Reviewing a minibinder for the glucose-specific EIIA component of Buchnera aphidicola

The surface this binder covers is a patch of neighboring strands on the target, bordered by loops. Its middle is mostly greasy, with histidines and a glutamine among the nonpolar side chains, and its edges are rich in lysine. A good partner therefore has two jobs: to fill the nonpolar middle snugly and to answer the positive charge around it. The target is the PTS system glucose-specific EIIA component from Buchnera aphidicola, and the binder is a 73-residue minibinder that meets it with its first and third helices. Every structure and every binding outcome here is a computed prediction, not a measurement, and any of them could be wrong.

Target sequence: MNIKKQCILSPITGIVQNIYNIKNTVISQKKIIIHSNKKIIVSPCNGKIKNYSSKKIEFLIQSEYGAKILIKNKLFKKKHQKYTVVSMNKEFVSTCTGKILFVIHNANSNNEPIHILTTIKITCKKEISDPKKKLYKTQAGLTILAYI
Starting binder sequence: SEDEEDEELIKYIRDTIDIIMASVERNSDDEELTDRLSSLYNKIEKAIESGAEIQEILDLFQEMLELYVEGND

In the starting model, the binder's first helix places L9 on the target's F76 and L117, Y12 on Q17, I19, I33 and L117, and T16 against Q17, while E5 forms a salt bridge with K74. From the third helix, L58 rests on F76 and H115, D59 hydrogen-bonds to H115, F61 and Q62 meet H35, and L65 sits among I15, H35 and L135. Edits are tried in turn on the running best, which changes only when a mutant is predicted to improve on it.

The first edit is Q55→V, on the third helix at the lysine-lined edge. Introducing it is predicted to raise binding to the target by a large margin, so V55 is carried forward. Q55 rests on the target's K78; V55 reaches both K77 and K78. A likely reason is that valine's nonpolar surface suits the carbon chains of those lysines better than an amide does. Binder D73 also gains a salt bridge with K137 in this model.

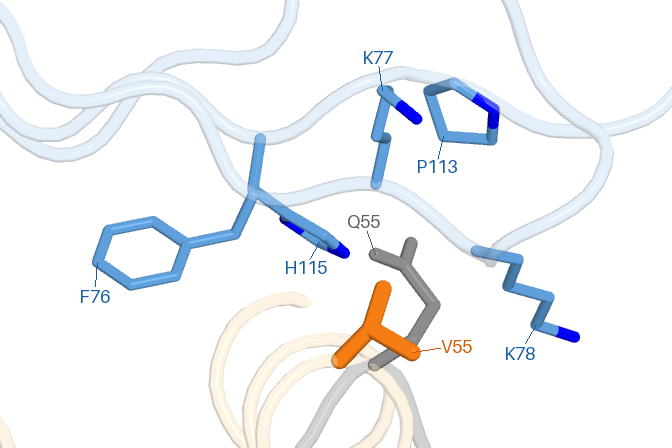
Close-up of Q55→V, with the old side chain in gray, the new one in orange and target residues F76, K77, K78, P113 and H115 in blue. Only one of the repeated predictions is pictured each time, with dashes for its possible hydrogen bonds; only those that persist from model to model count as bonds in the text.

The next mutant changes the binder by E66→V and E70→I, both on the third helix. What follows for predicted binding is severe impairment, and the running best stands. Before the edits, E66 lightly touches the target's I15 and E70 lightly touches K137. Afterward the model settles on no reliable placement, so the new contacts can't be read. Losing two negative charges near a lysine may be part of the cause, though the pair can't be separated.

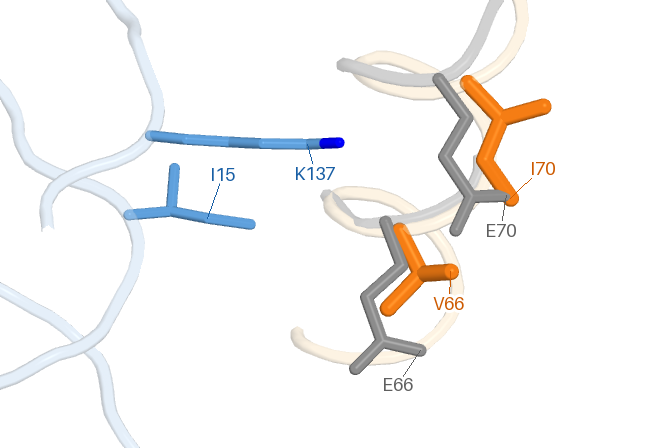
Close-up of E66→V and E70→I, laid onto the earlier design's pose, with target residues I15 and K137.

The same two positions come up again as E66→Q and E70→Y. Seemingly, this mutant's predicted affinity for the target is far lower than that of the running best, which is kept. Here the contacts look fuller: Q66 packs against the target's I15 and Y70 against K137, where the glutamates only graze them. T16, however, loses its packing on Q17. Neither new side chain carries a negative charge, which again may matter beside K137.

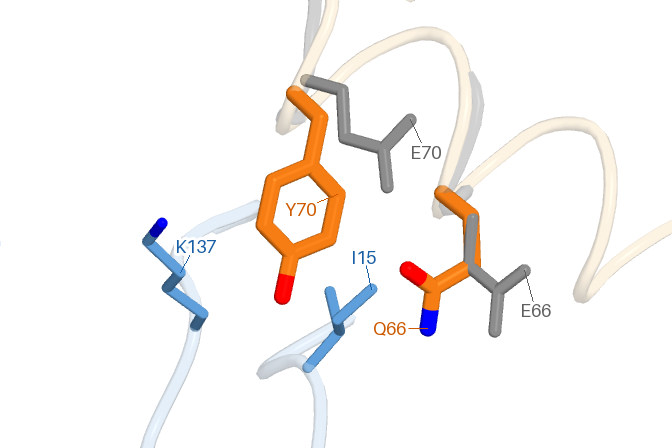
Close-up of E66→Q and E70→Y, with target residues I15 and K137.

L58→F and E66→A come next, the first in the greasy middle and the second near its rim. Binding is what is examined, and the prediction is a large loss relative to the running best, which remains in place. L58 packs on the target's F76 and H115, but the mutant has no dependable pose to compare. The bulkier, rigid ring may not fit where leucine does, though the E66 edit could equally be responsible.

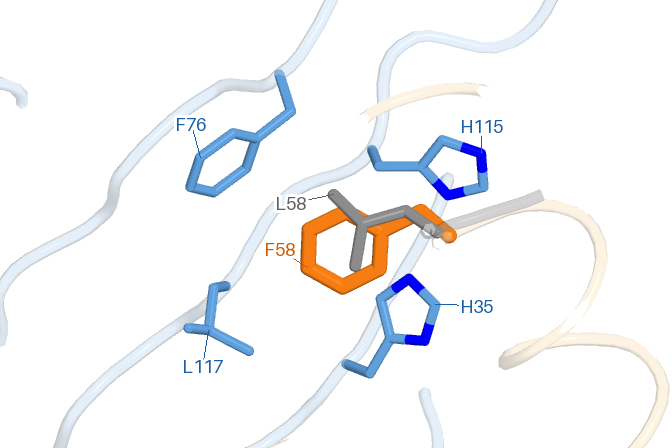
Close-up of L58→F, with target residues H35, F76, H115 and L117.

Another mutant pairs T16→S on the first helix with L65→V on the third. Introducing them together is predicted to lower binding sharply, and neither is carried forward. In the running best, T16 hydrogen-bonds to the target's Q17 and packs on Q17 and L135, while L65 packs on I15 and H35. The mutant's placement is too uncertain to show what replaces these contacts. Both edits remove nonpolar bulk, so a less well filled interface is a plausible cause.

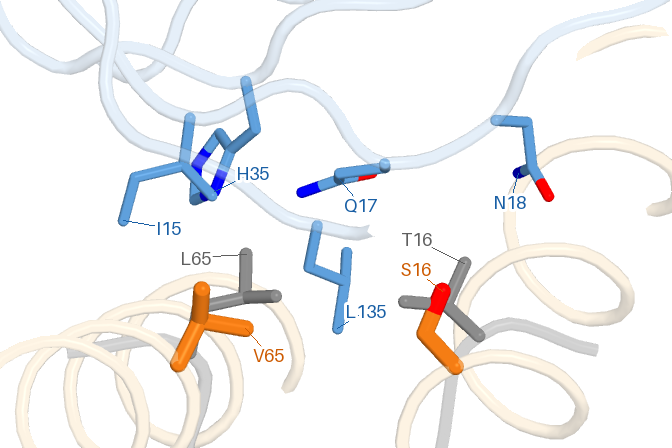
Close-up of T16→S and L65→V, with target residues I15, Q17, N18, H35 and L135.

Now the binder is changed by F61→L and L65→F, which swap an aromatic and an aliphatic residue one helical turn apart. What follows for predicted binding is strong impairment, so the running best is unchanged. F61 rests on the target's H35, and L65 on H35 and I15. With no trustworthy pose for the mutant, the contacts don't say which edit does the harm; a ring at 65 may simply be too large.

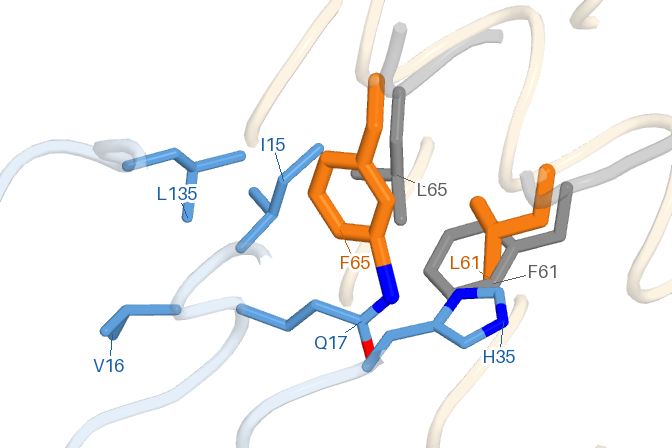
Close-up of F61→L and L65→F, with target residues I15, V16, Q17, H35 and L135.

T16→H and D59→H put a histidine on each of the two contacting helices. Seemingly, the mutant's predicted affinity is much lower than the running best's, and both edits are dropped. T16 gives up a small side chain that hydrogen-bonds to the target's Q17, and D59 one that hydrogen-bonds to H115. The model finds no convincing placement for either histidine. One possible factor is the lost negative charge of D59 opposite a histidine.

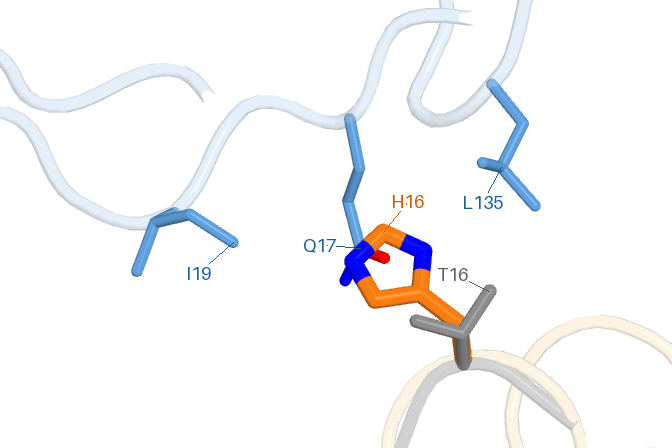
Close-up of T16→H, laid onto the earlier design's pose, with target residues Q17, I19 and L135.

The following mutant carries L9→Q on the first helix and F61→M on the third. Binding is again the question, and the prediction is a clear gain over the running best, so both edits are carried forward. Q9 keeps its packing on the target's F76 but leaves L117, and M61 still covers H35. Elsewhere T16 leaves L135, and D73 loses its salt bridge with K137. Contacts are mostly lost, so they don't explain the gain, and the two edits can't be credited separately.

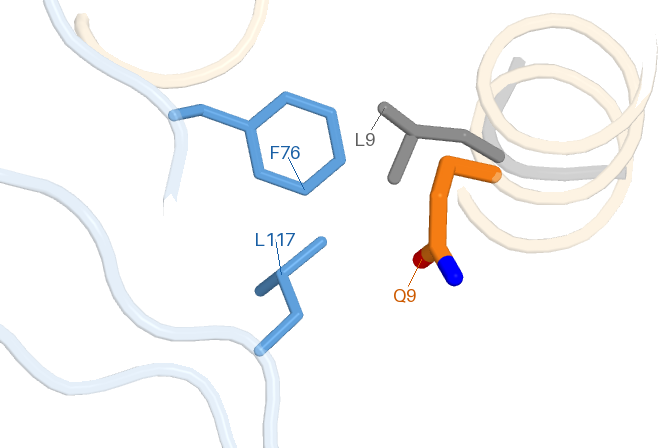
Close-up of L9→Q, with target residues F76 and L117.

Q62→H and E70→Q are both on the third helix. Introducing this pair is predicted to lower binding by a wide margin, and the running best stays. Q62 lightly touches the target's H35, N37 and H115, whereas H62 packs properly on H35. Q70 grazes K137 much as E70 does, but without the charge that could attract a lysine. That missing charge is a reasonable suspect, not a proven one.

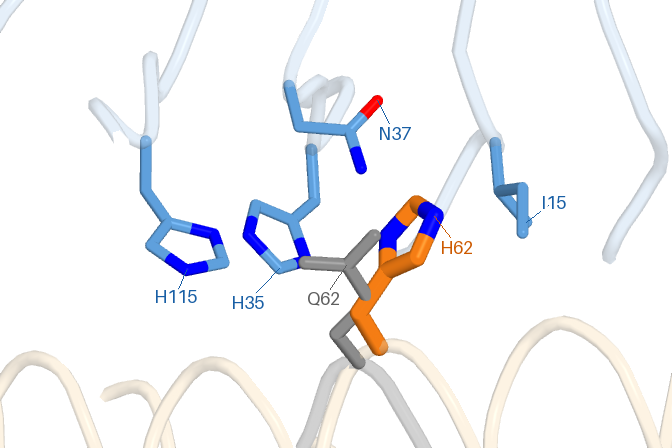
Close-up of Q62→H, with target residues I15, H35, N37 and H115.

The binder is next changed by L58→M alone. What follows for predicted binding is no clear net effect, so L58 is retained. M58 keeps leucine's packing on the target's F76 and H115 and adds H35, while E5 now rests on K74. Both side chains are nonpolar and similar in size, which probably explains why one can stand in for the other.

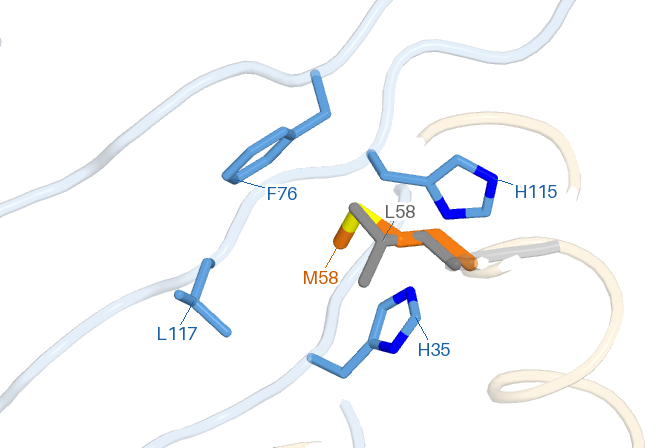
Close-up of L58→M, with target residues H35, F76, H115 and L117.

L65→W is also a single edit. Seemingly, its predicted affinity for the target is far lower than that of the running best, which is kept. L65 packs on the target's I15 and H35; W65 holds on to I15, gives up H35, and leans on Q17 and L135 instead. The number of neighbors doesn't fall, so the likelier problem is tryptophan's size in a space that suits leucine.

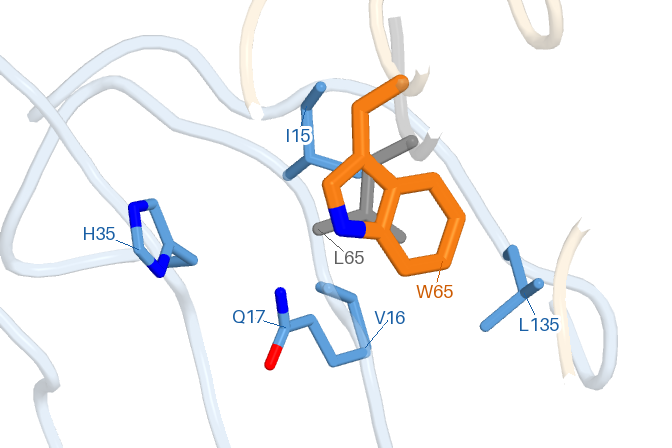
Close-up of L65→W, with target residues I15, V16, Q17, H35 and L135.

D59→F and L65→Q reverse the chemistry at two neighboring sites, making an acid greasy and a greasy residue polar. Binding is examined for the pair, and the prediction is a large loss relative to the running best, so neither edit is kept. D59's hydrogen bond to the target's H115 and L65's packing on I15 and H35 have no readable replacement, because the pose is unreliable. Each edit offers its partner residues a poorer chemical match, and either could be at fault.

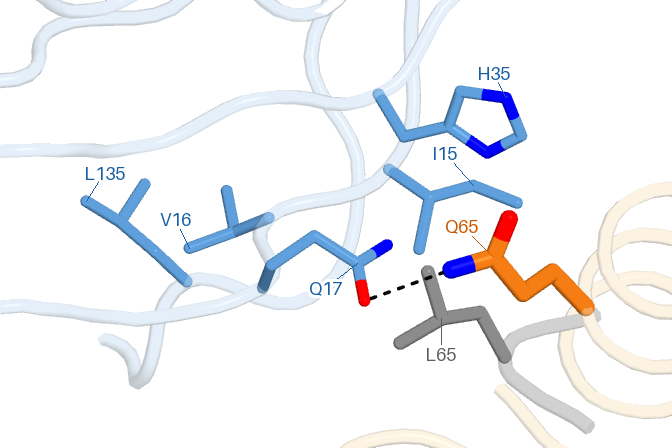
Close-up of L65→Q, with target residues I15, V16, Q17, H35 and L135.

L58→S stands alone. Introducing it is predicted to lower binding severely, and L58 stays. The leucine packs on the target's F76 and H115; for serine the model gives no firm placement. Since this is the only edit, the loss belongs to it, and the natural inference is that a small polar side chain can't fill a nonpolar site.

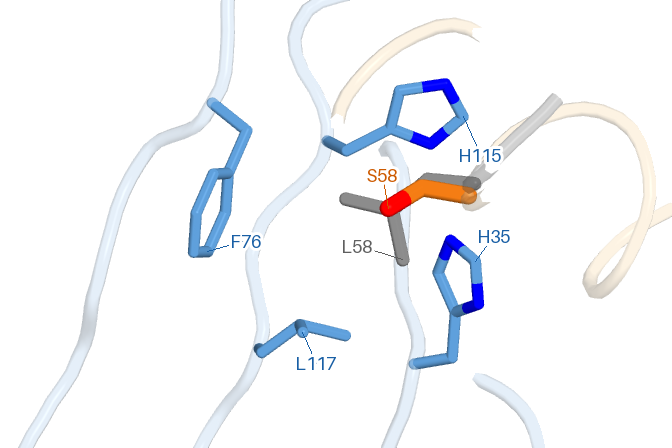
Close-up of L58→S, laid onto the earlier design's pose, with target residues H35, F76, H115 and L117.

The binder is then changed by T16→Q and E66→F. What follows for predicted binding is marked impairment, and the running best is unchanged. On paper the contacts improve: Q16's side chain hydrogen-bonds to the backbone of the target's Q17 and to N18, and F66 packs on I15 and K137. V69, though, loses I15. Extra contacts evidently don't guarantee a better prediction, and the loss of E66's charge near K137 may count against the pair.

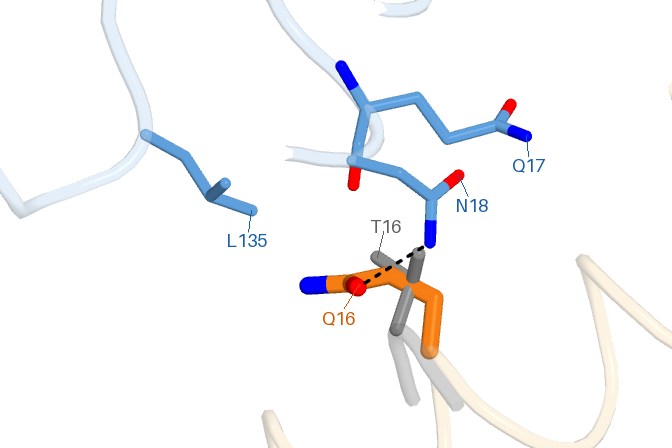
Close-up of T16→Q, with target residues Q17, N18 and L135.

Y12→T and E70→L touch both contacting helices. Seemingly, the mutant's predicted affinity is far below the running best's, and both edits are dropped. T12 packs on the target's I33 and its backbone hydrogen-bonds to N18, but contact with Q17 goes. L70 has no lasting contact with the target. Nearby, Y68 moves from L135 to Y136, N72 also meets Y136, and D73 regains its salt bridge with K137. Losing an aromatic ring at 12 and a charge at 70 are both plausible causes.

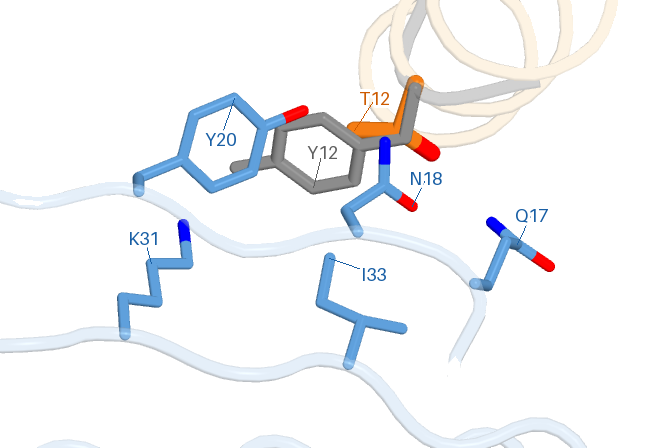
Close-up of Y12→T, with target residues Q17, N18, Y20, K31 and I33.

Q62→S is a single edit on the third helix. Binding is what is examined, and the prediction is a clear gain over the running best, so S62 is carried forward. Q62 brushes the target's H35, N37 and H115, while S62 touches only H35, and lightly. Fewer contacts don't explain a gain; perhaps a smaller polar side chain is simply easier to accommodate here.

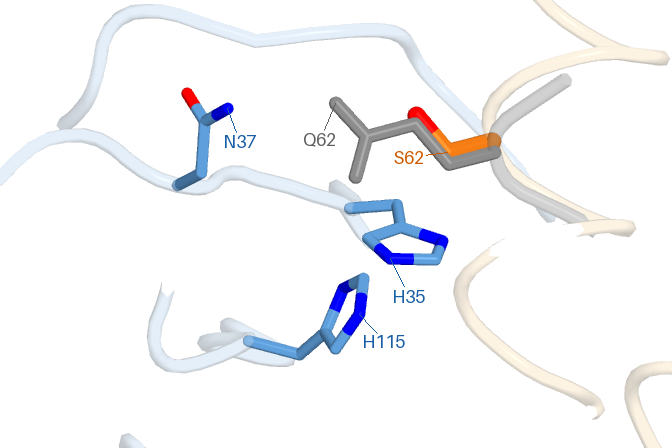
Close-up of Q62→S, with target residues H35, N37 and H115.

T16→S returns, this time with S23→D farther along the first helix. Introducing them is predicted to raise binding clearly, and both join the running best. S16 keeps the side-chain hydrogen bond to the backbone of the target's Q17 but loses the one T16 makes to N18. S23 has no steady contact, whereas D23 forms a salt bridge with K134. Y12 gains K31 and M61 gains Q17, while V69 leaves L135. The new opposite-charge pair is an attractive explanation, but the edits aren't tested apart.

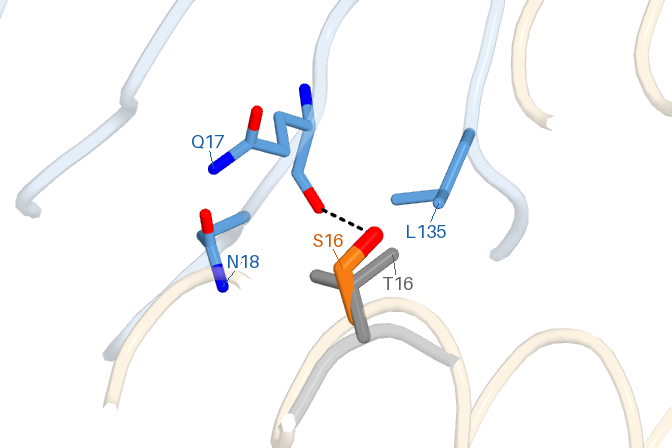
Close-up of T16→S, with target residues Q17, N18 and L135.

This last mutant is the overall best. It carries L9→Q, T16→S, S23→D, Q55→V, F61→M and Q62→S, and is predicted to bind far better than the start.

Final binder sequence: SEDEEDEEQIKYIRDSIDIIMADVERNSDDEELTDRLSSLYNKIEKAIESGAEIVEILDLMSEMLELYVEGND

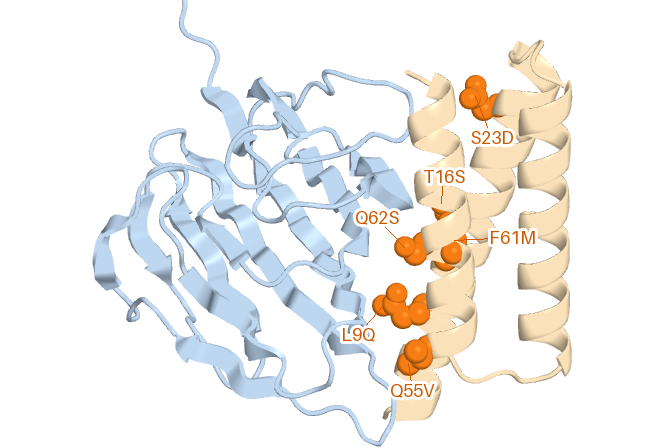
The whole final complex, with the target in pale blue, the binder in pale orange and the side chains that differ from the start as orange spheres.

Taken together, the predictions favor a binder that keeps a medium-sized, flexible nonpolar side chain at 58 and 65. In the final model L58 covers the target's H35, F76, H115 and L117, and L65 covers I15, Q17 and H35. Methionine is tolerated at 58 and serine is not; tryptophan fails at 65, and valine, phenylalanine and glutamine fail there only in pairs. Position 61 accepts methionine over H35, at least alongside Q9. At 55, valine over K77 and K78 is the best-supported single improvement.

Around this middle, the predictions favor acids facing the lysines: E8 with K74, D23 with K134 and E70 with K137. Every mutant lacking E66 or E70 does much worse, but always with a second edit, so keeping both is prudent rather than proven. The same caution applies to D59, which hydrogen-bonds to H115, and to Y12, which meets Y20, K31 and I33. Small polar residues serve well at 16, against Q17, and at 62, beside H35. What to avoid is a small polar residue at 58, a tryptophan at 65, and the assumption that more contacts mean a better predicted affinity.